# Antibody mutations against a GIY-YIG domain protein

The target is the GIY-YIG domain-containing protein from a Nitrospinota bacterium: MTDSGLYAIVLSLSRPKRVKVGKRGVSDFEKGTYIYIGSGRRNLSKRIARHKRSEKTFRWHIDYFRNHCRWVGALVYTDIVDECELAMRIEKAISGARHHKRFGASDCRCKGHLVFTGVTAEAAMRMIEYKI

The starting antibody Fv, with heavy (HC) and light (LC) chains each numbered sequentially, is: VH: EVQLVESGGGLVKPGGSLKLSCTASGFTFSKFSMSWVRQTPEKRLEWVAFIQDFNINTYYPDTVKGRFTISRDNAENTLYLQMSSLKSEDTAIYYCARIRKLQYDYWGLGTTLTVSS VL: DIQMTQSPSSLSASLGGRVTITCKASQDVQNFLAWYQHKPGKGPRLLIHYARNLRPGIPSRFSGSGSGRDYSFSISNLEPEDVATYYCLQLFSGYSFGAGTKLELK

Modelled complex:
């Protein structure tokens, strides 16, 4: 099972932003660190590369937010199969919050797949790498 | 049992190039970030390259940035370090190291690079 | 780049004794600090991670403490197998080792 798994992309927002996120409408995003959780089946690497690119046709909630942020990095998980579990573990690891309810969660019933923290992007990524 | 076996070291003149390899066994190579760390003749340890488990991000200290390239082949369980524009201060024992939860938890025995006229 | 200042550069102590090694970082490393033991002919061995957490299988006579920029590592009840060089490592931003402390027994 190659190029399959879960990912966590780490983004940094340097100033507060008001962003229209597709059909969700306009939301306020605080300055800080955002971790977006997703998955891929046979296309994991391409999907992460797509999230990193600035130029793309917008399809997902994260697409509307991504370009306001600095790309920090991505982490991949092949032994965790549930996006909601990964989001919860990341939230706990960085003492984060899921302020944007249901963000990226069209196929599940959890709080959402966008975790916020006021911790710097470097520290957050290290905490996730250490604890998970 | 985890094993990391480095190869490709040797004697090179300043300005030259060399590619190191590290063959991994005893674990699922693709699940681990990897690093090259060197020990100088003065016994100082210096990391020289880091690569994430899916070859997505690579990182280098300023001392080697632009001259060294870390890469991996997950199908062959092999880590590489391509070195160019070599300098005498690059003389060292080069270790392949596995990273687990940020820590270097297994190391090879190293391969020696000597850069000398 | 984060600079690590490790002290002392060498130590000599008696069997059964206690030693302390310190590392100071050039900036806050938020407990992302590890201690390694290195013996000739082997790769370094991880002893302590996250400033104070003992790796499973490492004797409890090894310990670590500190926070922010200032970290300490101690060995109590020194044994002959503790003869080695010890390194701190920050892993908050890149990886930076201290210069090492060579431990010898009297």
């Amino acid at each position: 099972m190659t190029d399959s798994g879960l990912y966590a992309i780490v983004l940094s927002l340097s100033r507060p932003k008001r962003v229209k996120v597709g059909k969700r409408g306009v939301s306020d995003f605080e300055k800080g660190t955002y971790i977006y959780i997703g998955s891929g089946r046979r296309n994991l690497s391409k999907r992460i590369a797509r999230h990193k690119r600035s130029e793309k046709t917008f399809r997902w909630h994260i697409d509307y937010f991504r370009n306001h942020c600095r790309w920090v990095g991505a982490l991949v998980y092949t032994d965790i199969v549930d996006e909601c579990e990964l989001a919860m573990r990341i939230e706990k690891a960085i003492s984060g919050a899921r302020h944007h309810k249901r963000f990226g969660a069209s196929d599940c019933r959890c709080k959402g797949h966008l975790v916020f923290t006021g911790v710097t992007a470097e520290a957050a990524m290290r905490m996730i790498e250490y604890k998970i | 049992e985890v094993q990391l076996v480095e190869s490709g070291g040797g004697l090179v003149k300043p300005g030259g190039s060399l590619k190191l390899s590290c063959t991994a066994s005893g674990f699922t190579f693709s699940k681990f970030s990897m690093s090259w760390v060197r020990q100088t003749p003065e016994k100082r340890l210096e990391w020289v390259a880091f690569i994430q488990d899916f070859n997505i991000n690579t990182y280098y200290p300023d001392t080697v940035k632009g001259r060294f390239t870390i890469s991996r082949d997950n199908a062959e369980n092999t880590l590489y370090l391509q070195m160019s524009s070599l300098k005498s201060e690059d003389t060292a024992i080069y270790y392949c190291a596995r990273i687990r939860k940020l820590q270097y938890d297994y190391w090879g025995l190293g391969t020696t690079l000597t850069v000398s006229s | 780049d984060i600079q690590m200042t490790q002290s002392p550069s060498s130590l000599s102590a008696s069997l059964g004794g206690r030693v302390t090694i310190t590392c100071k970082a050039s900036q806050d490393v938020q407990n992302f600090l590890a201690w390694y033991q290195h013996k000739p002919g082997k790769g370094p061995r991880l002893l302590i991670h996250y400033a104070r957490n003992l790796r499973p299988g490492i004797p409890s006579r090894f310990s670590g403490s500190g926070s922010g920029r200032d970290y300490s590592f101690s060995i109590s009840n020194l044994e002959p197998e503790d003869v080695a060089t010890y390194y701190c490592l920050q892993l908050f931003s890149g990886y930076s080792f201290g210069a090492g402390t060579k431990l010898e027994l009297k």

All structures and binding effects here are computed rather than measured, and may be mistaken.

## 1. HC Lys101Ile

Q: HC Lys101, in CDR-H3, rests against target Tyr130. What does isoleucine do here?

A: The modelled interface deteriorates sharply, and the starting design remains the parent. The mutant cannot be placed reliably on the target. A rigid, branched side chain may be a poor substitute for a long, flexible, charged one.

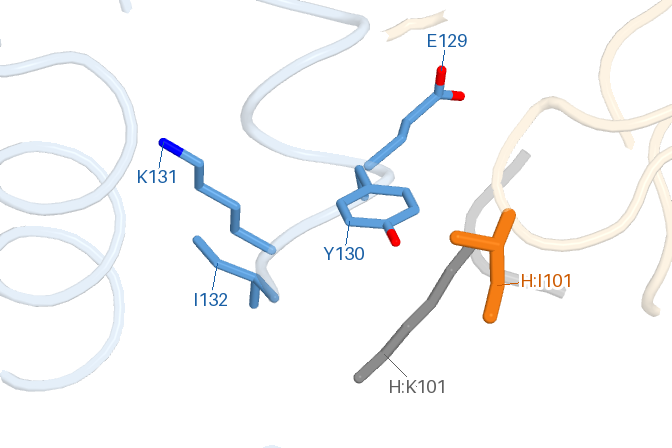
HC Lys101Ile, with the old side chain gray, the new one orange, and target Glu129 to Ile132 blue. Only one of the repeated predictions is pictured each time, with dashes for its possible hydrogen bonds; the discussion ignores those that don't recur across predictions.

## 2. HC Asp53Asn

Q: HC Asp53, in CDR-H2, has no consistent target contact. Does replacing its acid with an amide matter?

A: The mutation is predicted to strengthen binding and is carried forward. Asn53 only grazes target Val76, so the benefit may come from removing a charge beside a hydrophobic patch.

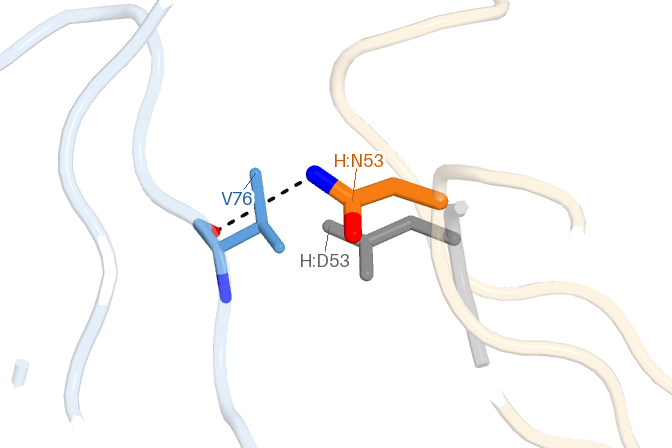
HC Asp53Asn beside target Val76.

## 3. HC Lys101Arg

Q: HC Lys101 still lies against target Tyr130. How does arginine compare?

A: It is predicted to be neutral, so the parent stays. Arg101 keeps the Tyr130 contact but approaches target Arg89, another positive charge. Its length and charge probably let it stand in for lysine where isoleucine cannot.

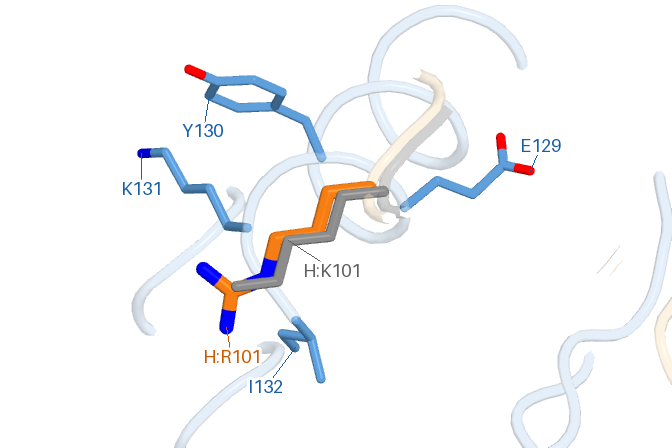
HC Lys101Arg with target Glu129 to Ile132.

## 4. HC Asn57Leu and LC Phe32Lys

Q: HC Asn57 (CDR-H2) brushes target Ala74, while LC Phe32 (CDR-L1) sits against Arg126, Met127 and Tyr130 on a target helix. What follows from leucine and lysine, respectively?

A: The calculation strongly disfavors the pair, which is dropped. No dependable binding geometry emerges. Trading an aromatic ring for a positive charge beside Arg126 is a plausible cause, but neither mutation is tested alone.

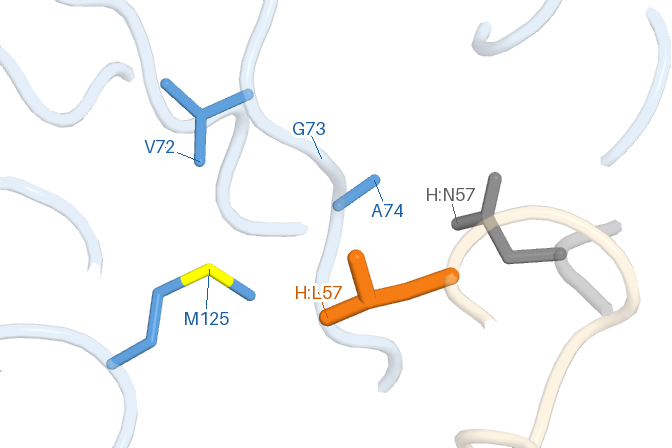
HC Asn57Leu with target Val72, Gly73, Ala74 and Met125.

## 5. LC Gln30Leu

Q: LC Gln30, in CDR-L1, just reaches target Ala123. What is the effect of hydrophobic leucine?

A: The modelled interface is essentially unchanged, and the parent is kept. Leu30 meets Ala123 just as lightly, probably burying too little surface to matter.

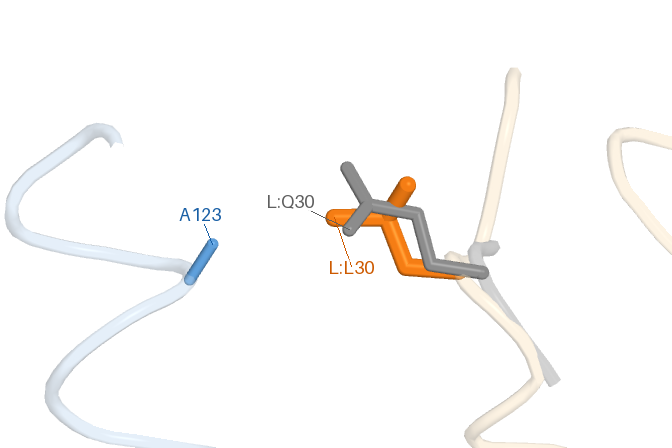
LC Gln30Leu beside target Ala123.

## 6. LC Leu91Tyr

Q: LC Leu91, in CDR-L3, hydrogen-bonds through its backbone to target Arg126. How does tyrosine fare?

A: This mutant is expected to be a weaker binder and is set aside. Tyr91 keeps the bond and adds packing against target Tyr130, so the contacts do not explain the loss. The larger ring might crowd its neighbors.

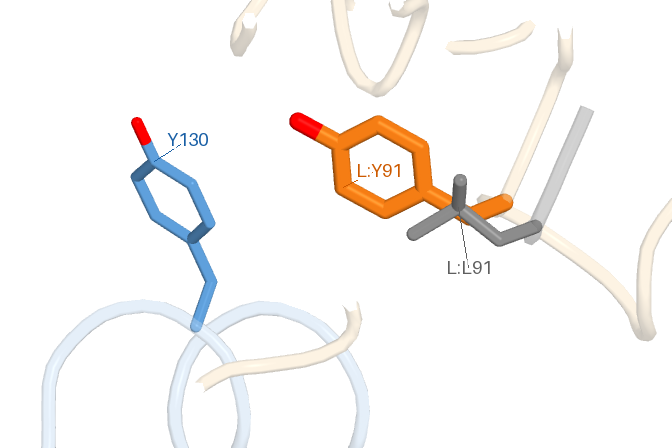
LC Leu91Tyr beside target Tyr130.

## 7. LC Phe32Val

Q: The ring of LC Phe32 spans target Arg126, Met127 and Tyr130. What happens with valine?

A: The mutation is predicted to be severely deleterious, and phenylalanine stays. The mutant has no reliable bound arrangement. Hydrophobicity alone seems insufficient: covering this helical face probably takes a broad side chain.

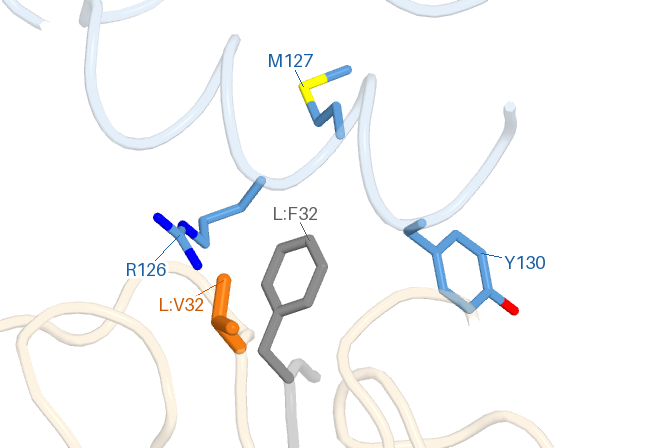
LC Phe32Val with target Arg126, Met127 and Tyr130.

## 8. HC Phe54Leu

Q: In the parent, HC Phe54 (CDR-H2) contacts target Asp3, Leu44, Val76 and Thr78. What happens with leucine?

A: The calculation has no clear preference, so the parent stands. Leu54 packs only against Val76, suggesting that covering this strand residue matters more than the ring's wider reach.

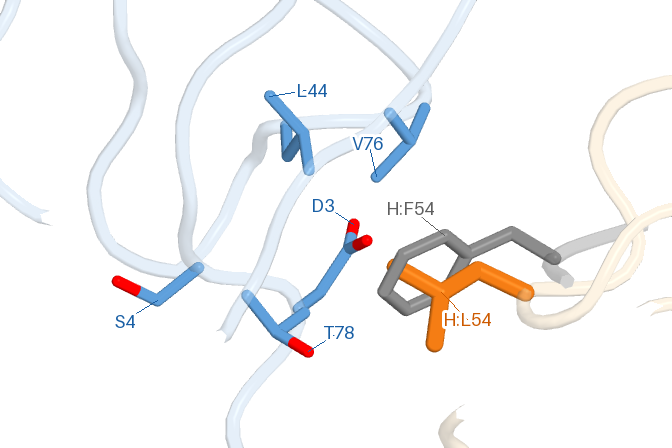
HC Phe54Leu with target Asp3, Ser4, Leu44, Val76 and Thr78.

## 9. LC Ser93Gln

Q: LC Ser93, in CDR-L3, skims target Arg126. Does the longer glutamine make a difference?

A: The mutation is predicted to be neutral and is not kept. Gln93 remains in marginal contact with Arg126, its extra length apparently finding no partner.

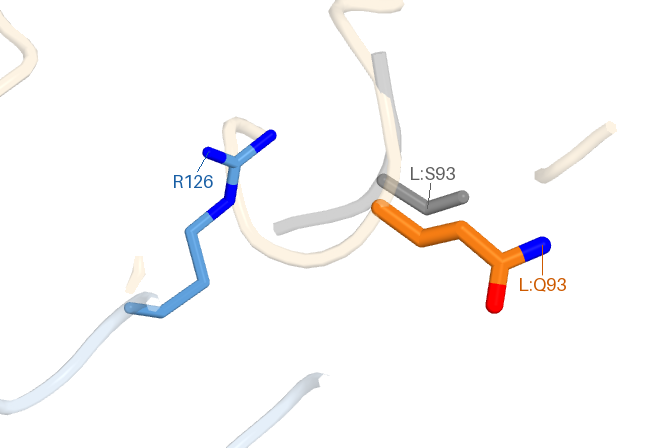
LC Ser93Gln beside target Arg126.

## 10. HC Lys101Arg and LC Phe92Glu

Q: HC Lys101 leans on target Tyr130. LC Phe92 (CDR-L3) covers target Ala123, and its backbone hydrogen-bonds to target Arg126. What if they become arginine and glutamate?

A: The pair is predicted to weaken binding, and the parent stays. Arg101 retains Tyr130, and Glu92 keeps the backbone bond but loses the Ala123 packing. Elsewhere, HC Phe54 gains contact with target Met1. Since Lys101Arg alone is neutral in this parent, Phe92Glu is the likely cause, perhaps through lost nonpolar contact.

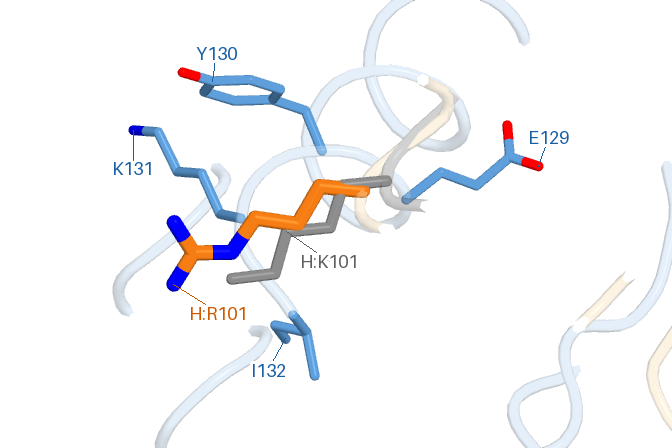
HC Lys101Arg in the double mutant, with target Glu129 to Ile132.

## 11. HC Gln103Lys

Q: HC Gln103, in CDR-H3, makes glancing contact with target Tyr130. What does lysine do?

A: The modelled interface improves, and this mutant becomes the parent. Lys103 still only grazes Tyr130, but HC Lys101 now also packs against target Ile132. The effect may be indirect, through a shift in the loop.

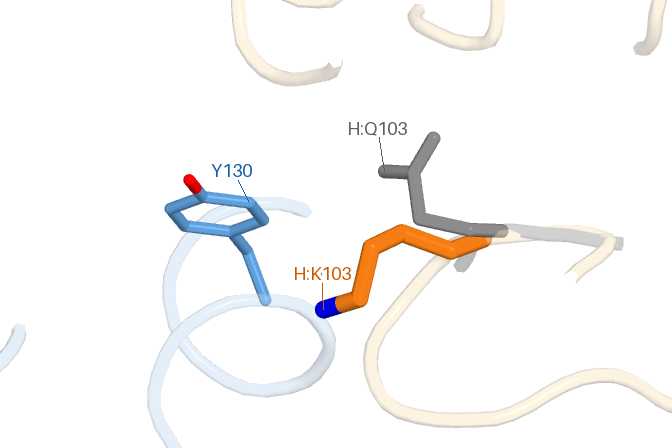
HC Gln103Lys beside target Tyr130.

## 12. HC Phe54Asp and LC Phe32Arg

Q: HC Phe54 now covers target Val76 and Thr78, and LC Phe32 covers target Arg126, Met127 and Tyr130. How do aspartate and arginine, respectively, fare?

A: The mutant is expected to be a much weaker binder and is discarded. Its position on the target is too uncertain to assign contacts. Both mutations put charge where rings were packed, so either or both could be responsible.

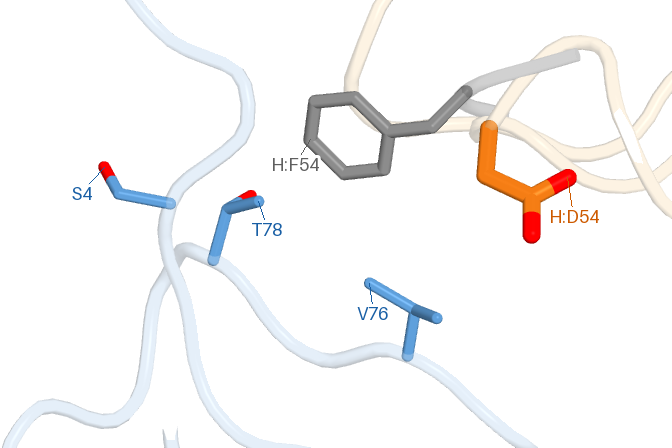
HC Phe54Asp laid onto the parent's pose, with target Ser4, Val76 and Thr78.

## 13. HC Lys31Ser and HC Phe54Leu

Q: HC Lys31 (CDR-H1) brushes target Thr78, while HC Phe54 lies on target Val76 and Thr78. What comes of serine and leucine, respectively?

A: The calculation favors the pair, and both are carried forward. Ser31 still brushes Thr78, and Leu54 keeps Val76 and Thr78, so the contacts offer no explanation. Phe54Leu alone is neutral in an earlier parent, which hints at Lys31Ser or the combination without settling the matter.

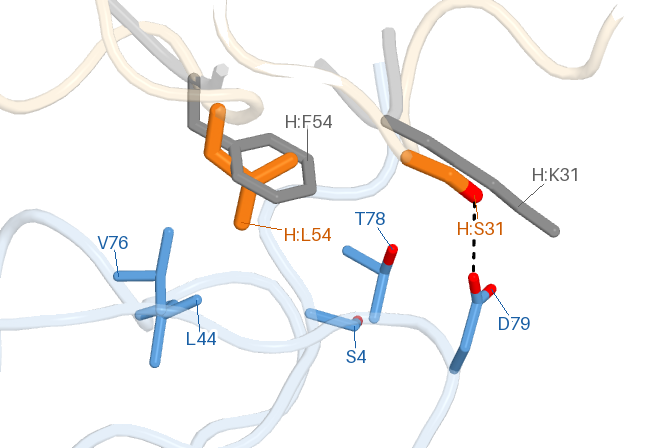
HC Phe54Leu and HC Lys31Ser with target Ser4, Leu44, Val76, Thr78 and Asp79.

## 14. HC Asn57Glu and HC Lys101Arg

Q: HC Asn57 lightly meets target Ala74, and HC Lys101 rests on target Tyr130 and Ile132. What if they become glutamate and arginine?

A: Together they are predicted to be neutral, leaving the parent in place. Glu57 skims target Trp71, Gly73 and Ala74. Arg101 keeps lysine's contacts and adds a hydrogen bond to the Tyr130 backbone, which may only repay the cost of displacing water.

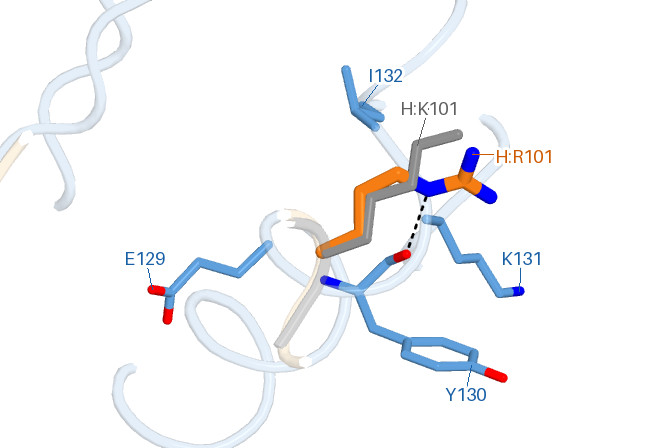
HC Lys101Arg alongside target Glu129 to Ile132.

## 15. HC Tyr104Leu

Q: HC Tyr104, in CDR-H3, makes no lasting contact with the target. What is the effect of leucine?

A: The modelled interface deteriorates, so tyrosine stays. Leu104 has no consistent contact either, but the hydrogen bond from the LC Leu91 backbone to target Arg126 disappears. Tyr104 may support the neighboring loops from within the antibody.

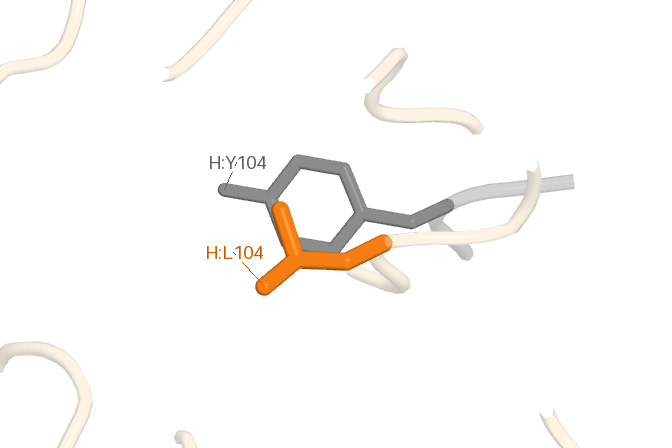
HC Tyr104Leu, with no target residue near enough to draw.

## The final design

The best design is mutant 13, carrying HC Lys31Ser, Asp53Asn, Phe54Leu and Gln103Lys: VH: EVQLVESGGGLVKPGGSLKLSCTASGFTFSSFSMSWVRQTPEKRLEWVAFIQNLNINTYYPDTVKGRFTISRDNAENTLYLQMSSLKSEDTAIYYCARIRKLKYDYWGLGTTLTVSS VL: DIQMTQSPSSLSASLGGRVTITCKASQDVQNFLAWYQHKPGKGPRLLIHYARNLRPGIPSRFSGSGSGRDYSFSISNLEPEDVATYYCLQLFSGYSFGAGTKLELK

It is expected to be a much stronger binder than the starting design, although confidence in its modelled interface is moderate.

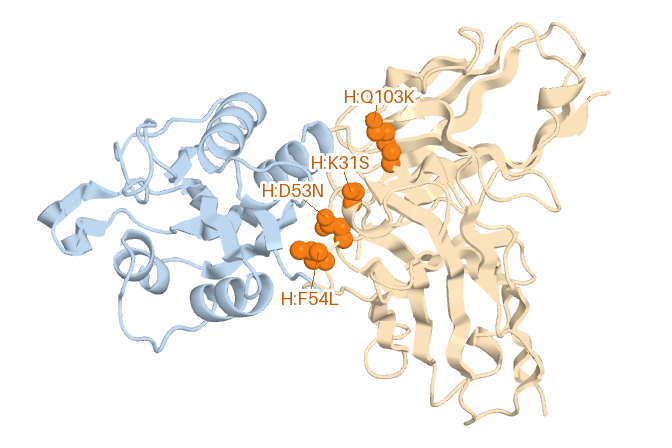
The final complex, with the target pale blue, the binder pale orange, and the mutated side chains as orange spheres.

## What this target wants

The predictions favor a binder that surrounds target Tyr130 and covers its helix. LC Phe32, LC Tyr50 and HC Leu102 pack there, while LC His49 and LC Asn53 hydrogen-bond to Tyr130. The backbones of LC Leu91 and LC Phe92 hold target Arg126. Among the residues tried, the calculation prefers phenylalanine at LC 32 and probably LC 92, leucine at LC 91, and a long, positive side chain at HC 101. Lysine at HC 103 and tyrosine at HC 104 appear to help indirectly.

CDR-H2 covers a second patch around target Val76, where either leucine or phenylalanine serves at HC 54 and asparagine is favored over aspartate at HC 53. In the final model, HC Gln52 also hydrogen-bonds to the backbone of target Ala74, and HC Ile56 rests on target Ile48.

The predictions argue against shrinking LC Phe32, placing isoleucine at HC 101, enlarging LC Leu91 to tyrosine, or replacing HC Tyr104 with leucine. Swapping packed rings for charged side chains also looks unfavorable, though that evidence comes only from double mutants.